# Substitutions in a minibinder against a bacterial nucleotidyltransferase domain

The target is a bacterial polymerase beta nucleotidyltransferase domain-containing protein.

Target sequence: MDLHPDHLAVVKDILKKRVSFAEVRAFGSRVTGKAQKHSDFDLVVVAEGPLASPLLSLLQGDFEESNLPFRVDVLDWHAISGRFQNLILKKYEVIQKAG

Starting 94-residue minibinder: DDNRAKIRIIVVVDGDIYTFTVIVEVEDELRSVSVRVEPVRVKIYIIRLDDGTYEYFILVYVDGRLKTLVTVIAKGVTITVTSDGRVRVEPHNN

Co-folded model of the target and the binder:
Amino acid sequence: MDLHPDHLAVVKDILKKRVSFAEVRAFGSRVTGKAQKHSDFDLVVVAEGPLASPLLSLLQGDFEESNLPFRVDVLDWHAISGRFQNLILKKYEVIQKAG
Amino acid sequence: DDNRAKIRIIVVVDGDIYTFTVIVEVEDELRSVSVRVEPVRVKIYIIRLDDGTYEYFILVYVDGRLKTLVTVIAKGVTITVTSDGRVRVEPHNN
């Protein structure tokens, strides 16, 4: 995964605070090797069902308030299409196990 | 063979018009494009379909909050976004 370790640590701390119960997967350019310095960090939260409101918004807000030099875009696994899910399954990295 | 999705993004903020034209090579992998005109950000995930068209997952954020998620299938697309997060999508199939 193409990400500075210090930035990954910030991301993991935020995820643990909000969604420690869920597995979180990274996908997109930082996993496929096509990332640039300011490329988004694409994440999907995989829980038993759709995330209860307003949890995703709170998580997105925490990333917005962080001092990371890139955006973190977080999706709910249960809010994307099956086709989108299948493409993520082809190449992803687990950055948080359900806890 | 043409594995290129053509995307025009038009963002209207305070009466000003900002246009972005992006060509993305999309093969077997998910691709994305992001453009930002405060307070609006447009994120598009692009998936190539078997028939040579593309599925576009269009996410519009206003002030960091997701306001709109729209999906469209086409060869190319023009997306117009206003500062309240409303989206108009014009597919191009030629």

The site on the target combines a hydrophobic patch (F27, L75, F84, L87) with an acidic cluster (D40, D42, D73) and the basic residues K34, R71, R83 and K90. The binder meets it mainly with β-strands.

All structures and binding changes here come from computation, not experiment. Each mutant is built on and compared with the baseline, meaning the best design so far.

## R31→Y/R41→H

Binder R31 sits near the target's like-charged K34, while R41 lies against R71 and salt-bridges D73. In silico, these substitutions should leave affinity about the same.

Y31 finds no lasting contact, and H41 hydrogen-bonds to target R71. Reduced repulsion may offset the lost bridge. The starting design remains the baseline.

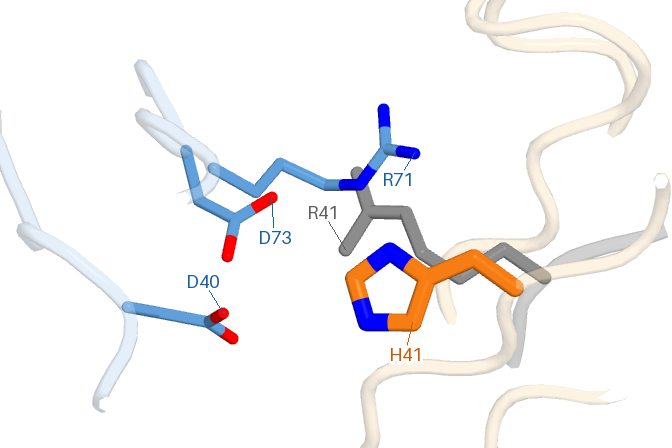
R41→H near target D40, R71 and D73, with the old side chain gray, the new one orange and target residues blue. Dashes in these pictures mark polar contacts in a single prediction; the text counts only contacts that most of the models share.

## D28→E/E55→D

Binder loop residue D28 grazes target L87 and K90, and strand residue E55 pairs with R83. The mutant is predicted to be on par with the baseline, which stays.

The pose shifts and E28 has no stable partner, but D55 still bridges to R83, so either acid seems able to reach it.

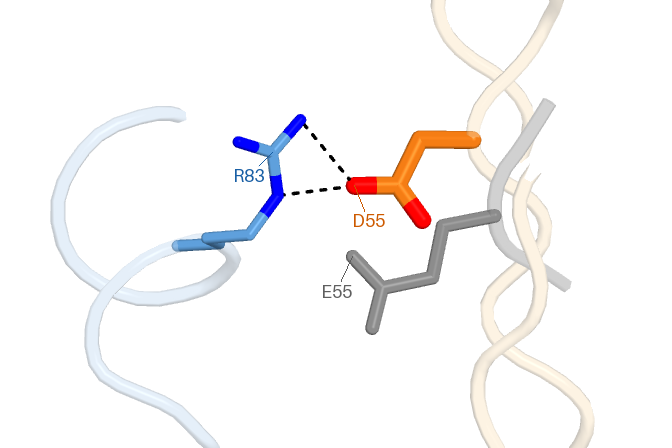
E55→D beside target R83.

## R36→E/I47→Y

On the binder's third strand, R36 faces target R71; on the fourth, I47 rests on R83, F84 and L87. Calculations indicate that this pair strongly favors complex formation, and it becomes the baseline.

E36 turns a repulsion into a salt bridge with R71, while Y47 lies against L87 and K90. Binder F57 also picks up R83 and L87. Charge matching and tyrosine's longer reach may both contribute.

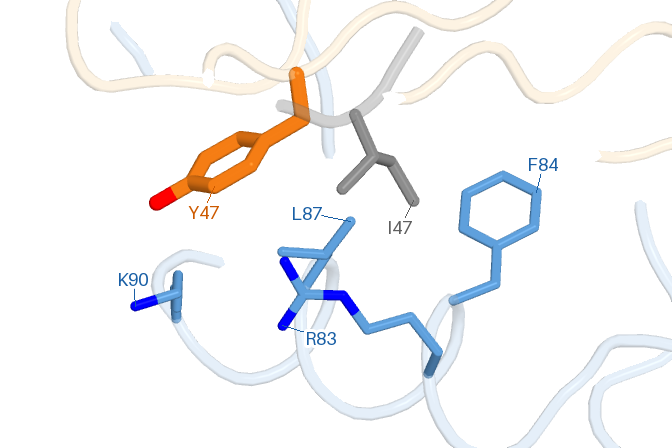
I47→Y among target R83, F84, L87 and K90.

## Y47→I/F57→H

Binder Y47 covers target L87 and K90, and F57, on the fifth strand, covers R83, F84 and L87. With these substitutions, predicted affinity falls sharply.

I47 resumes its original contacts, and H57 touches I80 and F84. The smaller, more polar ring probably suits this hydrophobic helix face less well, though the reversion may share the blame.

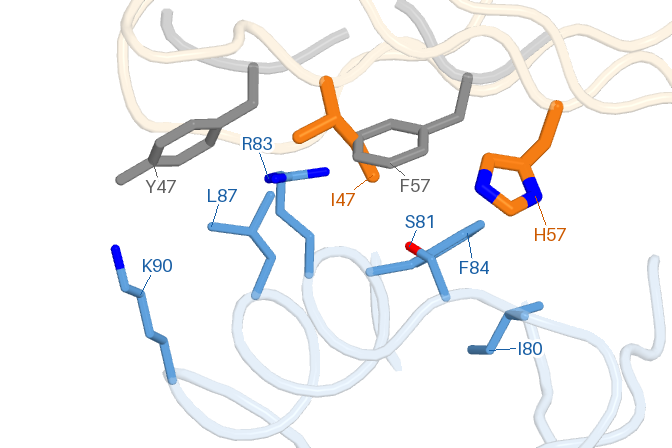
F57→H and Y47→I with target I80, S81, R83, F84, L87 and K90.

## S32→R/R41→Q

Binder S32 only brushes target D42, whereas R41 bridges to D40 and D73 in this baseline. On this prediction, binding would be much weaker.

R32 engages the acidic cluster but approaches the positive R71, and Q41 makes little contact. Binder K43 loses its bridges to D40 and D42, so the new arginine may merely displace an existing partner.

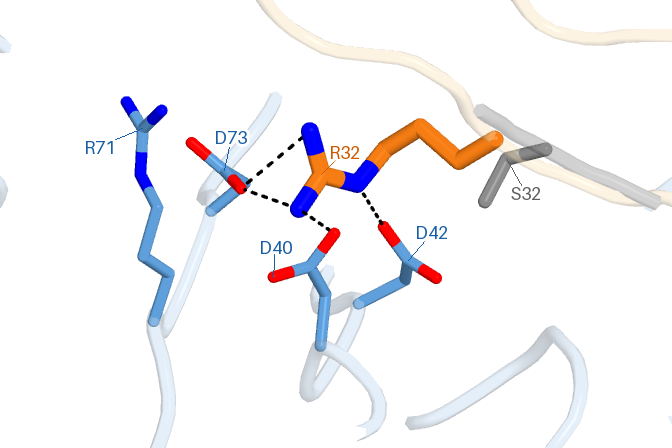
S32→R near target D40, D42, R71 and D73.

## E27→Q/E29→I

In the binder's loop, E27 skims target K34 and E29 leans on T32 and K34. In silico, replacing both should lower affinity substantially.

Neither new residue holds a contact, and binder R31 now sits near K34. Removing negative charge beside that lysine plausibly loosens the loop's grip.

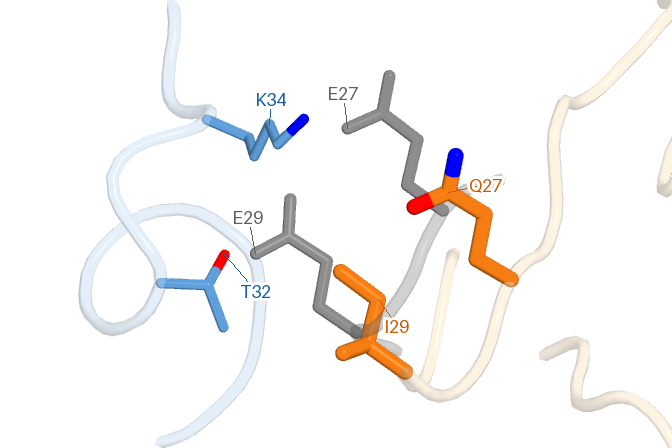
E29→I and E27→Q near target T32 and K34.

## L30→V/Y45→I

Binder L30 touches target F27; Y45, on the fourth strand, contacts F27 and F84 and hydrogen-bonds to D42. The prediction is a far poorer binder than the baseline.

V30 contacts L87 instead, and I45 retains only F84. Both shorter side chains abandon F27, which may explain the loss.

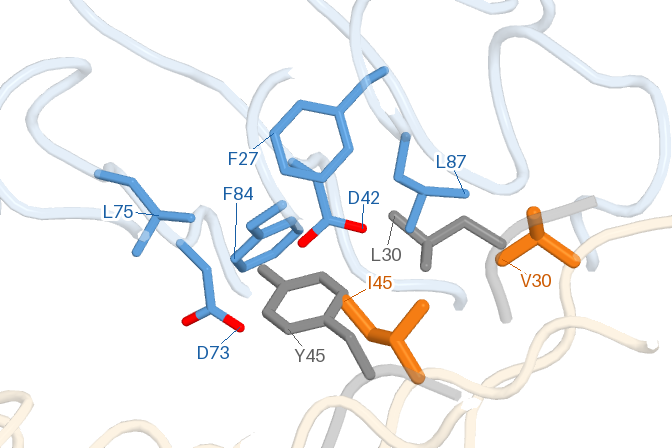
Y45→I and L30→V with target F27, D42, D73, L75, F84 and L87.

## L49→V/F57→K

Binder L49 hardly reaches target R83, while F57 sits on R83, F84 and L87. By calculation, the pair strongly disfavors complex formation.

The binder shifts, V49 is left without a partner, and K57 contacts I80, F84 and the backbone of A79. A positive charge is probably a poor replacement for a ring lying between hydrophobic residues and an arginine.

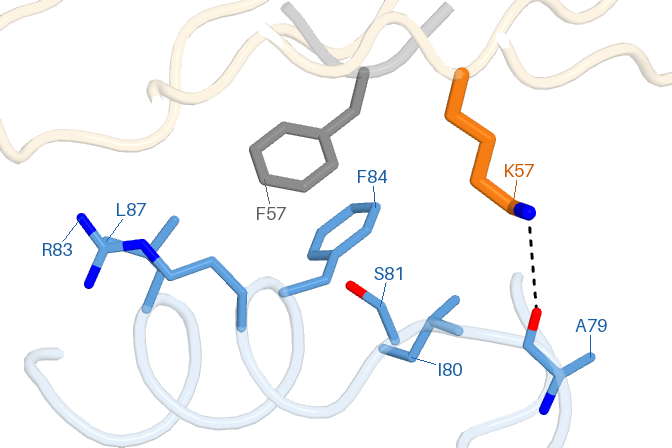
F57→K with target A79, I80, S81, R83, F84 and L87.

## E27→D/R41→A

Binder E27 makes marginal contact with target K34, and R41 engages D40, D73 and R71. Under these substitutions, computed affinity drops steeply.

D27 gains a salt bridge to K34, but alanine cannot reach the acidic cluster. The new loop contact apparently fails to replace what the arginine supplies.

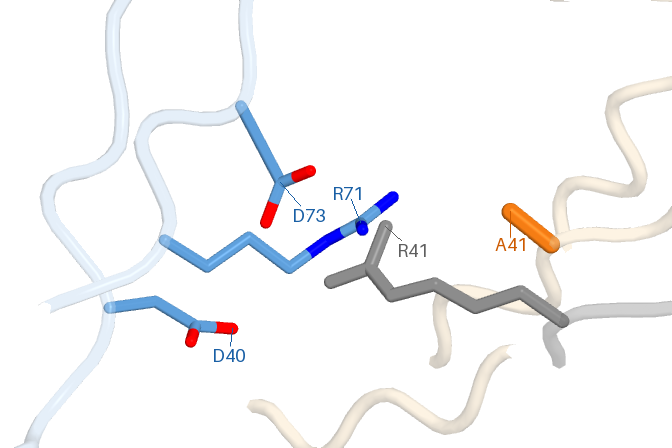
R41→A near target D40, R71 and D73.

## Y45→F/Y47→Q

Binder Y45 spans target F27, D42 and F84, and Y47 spans L87 and K90. As modelled, binding would be little different, so the baseline is kept.

F45 preserves the packing without the hydrogen bond to D42, suggesting that the hydroxyl is dispensable. Q47 still touches L87 and hydrogen-bonds to K90, so reach may matter more there than aromaticity.

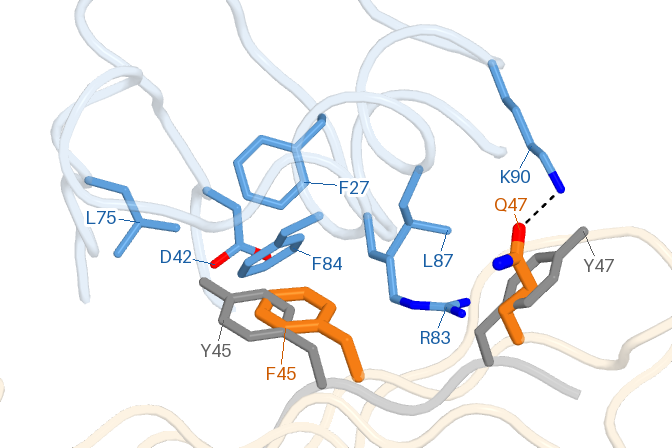
Y45→F and Y47→Q with target F27, D42, L75, R83, F84, L87 and K90.

## Y45→N/L59→F

Binder Y45 contacts target F27, D42 and F84, while L59, on the fifth strand, scarcely meets L75. In silico, this combination should raise affinity, and it is carried forward as the baseline.

N45 keeps only F84, but F59 settles against L75 and F84. Binder R65 also gains contacts with target S57 and Q60. Shrinking position 45 may make room for a better-placed ring at 59, although neither substitution is tested alone.

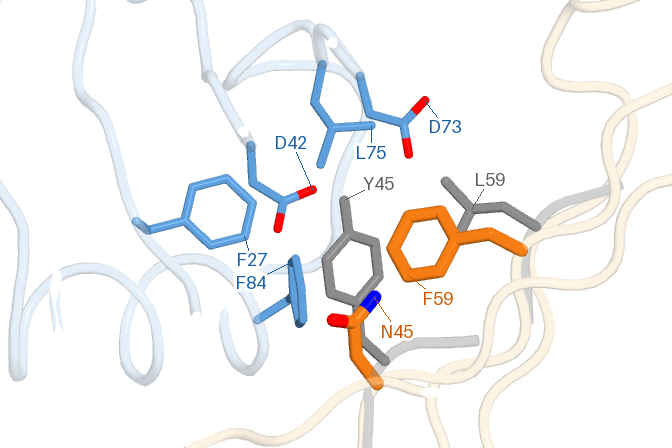
Y45→N and L59→F with target F27, D42, D73, L75 and F84.

## K43→R/F59→L

Binder K43 bridges to target D40, D42 and D73, and F59 covers L75 and F84. This mutant is expected to bind much less well than the baseline.

R43 loses the D73 salt bridge, L59 misses F84, and binder R65 lets go of target Q60 and E64. Either altered charge geometry or thinner packing could be responsible.

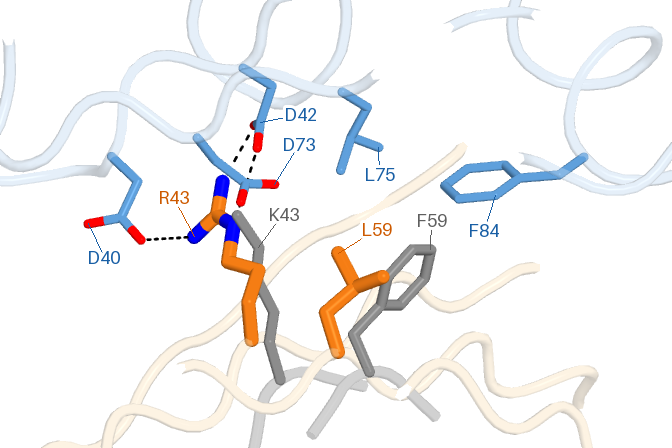
K43→R and F59→L with target D40, D42, D73, L75 and F84.

## L49→D/F59→Y

Binder L49 lies at the fringe of target R83, with F59 against L75 and F84. The calculations have this pair heavily disfavoring the complex.

No reliable pose emerges, so contacts cannot explain the result. Burying a hydroxyl in the hydrophobic patch is one possible cost.

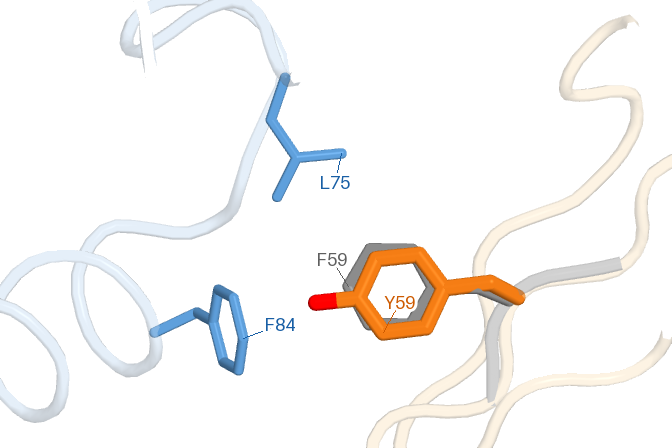
F59→Y laid onto the earlier design's pose, beside target L75 and F84.

## E29→D/E36→Q

Binder E29 rests on target T32 and K34, and E36 pairs with R71. Predicted affinity holds roughly steady, and the baseline is unchanged.

D29 keeps its contacts and adds a bridge to K34, while Q36 hydrogen-bonds to R71. A neutral polar partner may suffice for R71, or a gain and a loss may cancel.

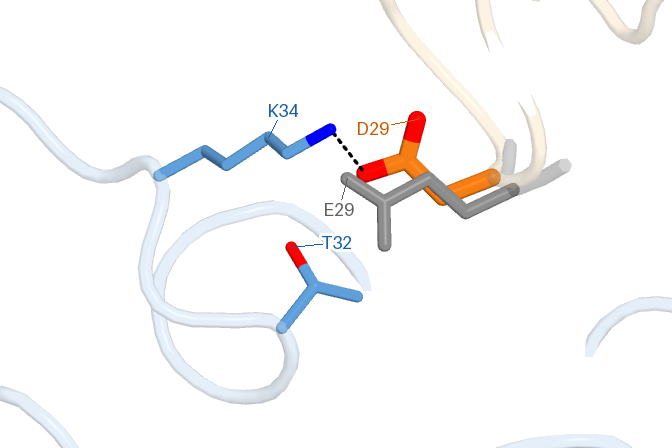
E29→D beside target T32 and K34.

## R31→E/R41→Y

Binder R31 just reaches target K34; R41 lies along R71 and bridges to D73. On this prediction, the substitutions would weaken binding greatly.

E31 pairs with K34, and Y41 stays against R71 while hydrogen-bonding to D40. These attractive contacts may be outweighed by losing the D73 bridge and some of binder R65's contacts.

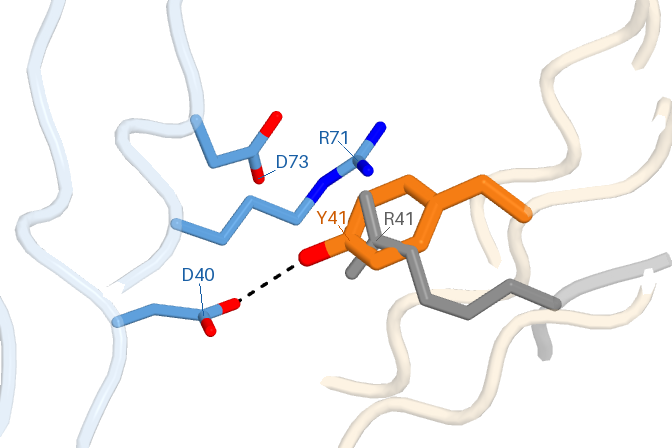
R41→Y near target D40, R71 and D73.

## E36→D/F57→M

Binder E36 salt-bridges target R71, and F57 lies across R83, F84 and L87. In silico, the pair should reduce affinity by a wide margin.

The pose is too uncertain to supply an explanation. Aspartate may fall short of R71, or flexible methionine may cover the helix less well than a flat ring.

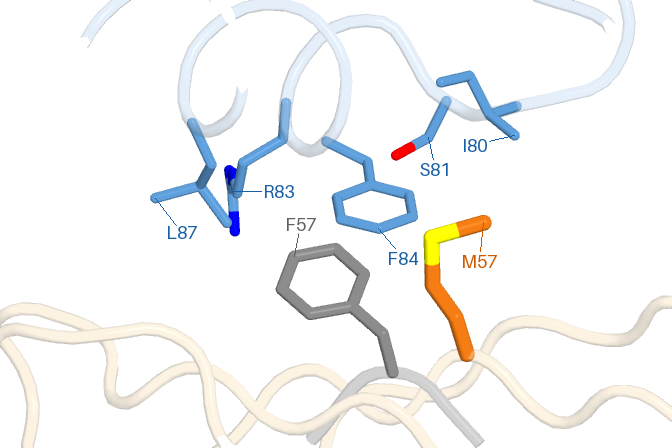
F57→M with target I80, S81, R83, F84 and L87.

## R31→A/F59→L

Binder R31 has only a glancing contact with target K34, whereas F59 presses on L75 and F84. The mutant is predicted to be a much poorer binder than the baseline.

A31 has no consistent partner, L59 merely grazes L75, and binder L30 loses F84. Since R31 contributes little contact, the missing ring is the likelier cause, particularly with no aromatic residue left at 45.

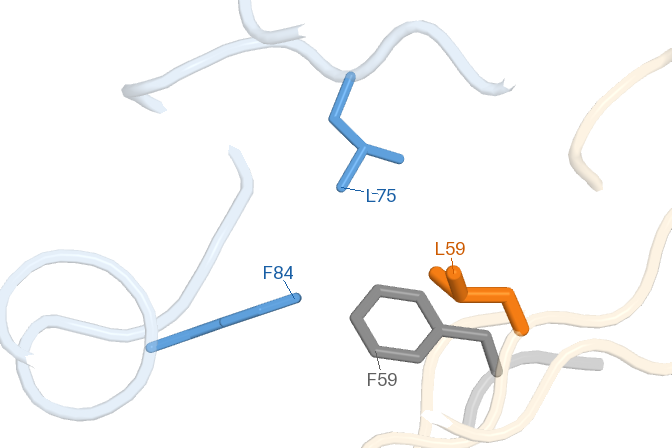
F59→L beside target L75 and F84.

## The best design and what the target wants

The best design is R36→E/Y45→N/I47→Y/L59→F. It is predicted to bind far better than the start, with a confidently modelled interface.

Final sequence: DDNRAKIRIIVVVDGDIYTFTVIVEVEDELRSVSVEVEPVRVKINIYRLDDGTYEYFIFVYVDGRLKTLVTVIAKGVTITVTSDGRVRVEPHNN

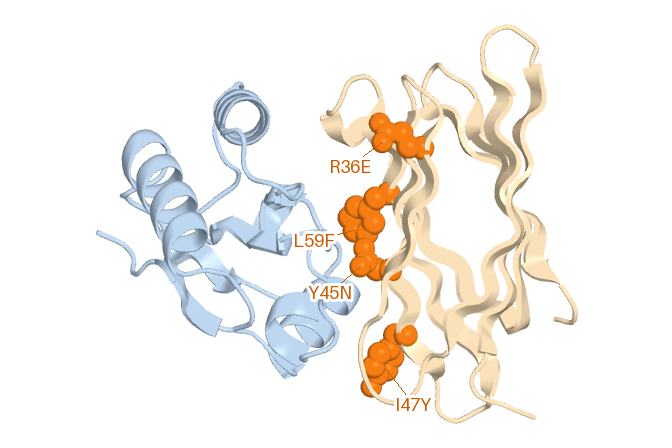
The final complex, with the target pale blue, the binder pale orange and side chains that differ from the start as orange spheres.

The predictions favor phenylalanines at binder positions 57 and 59, covering target L75, F84 and L87, with L30 against F27. Position 45 can be a small asparagine when 59 supplies a ring. Position 47 suits a long side chain, tyrosine or perhaps glutamine, that reaches L87 and K90.

Around that core, they favor matched charges. Binder K43 and R41 serve the acidic cluster, and R65 pairs with target E64. Acids at 29 and 55 face target K34 and R83, while glutamate, or possibly glutamine, at 36 meets R71.

Because substitutions come in pairs, these preferences are inferences. The predictions argue against replacing either phenylalanine, stripping the loop's acids or crowding K43 with another cation. R41 also looks worth keeping, as only histidine, in the starting background, replaces it without a predicted loss.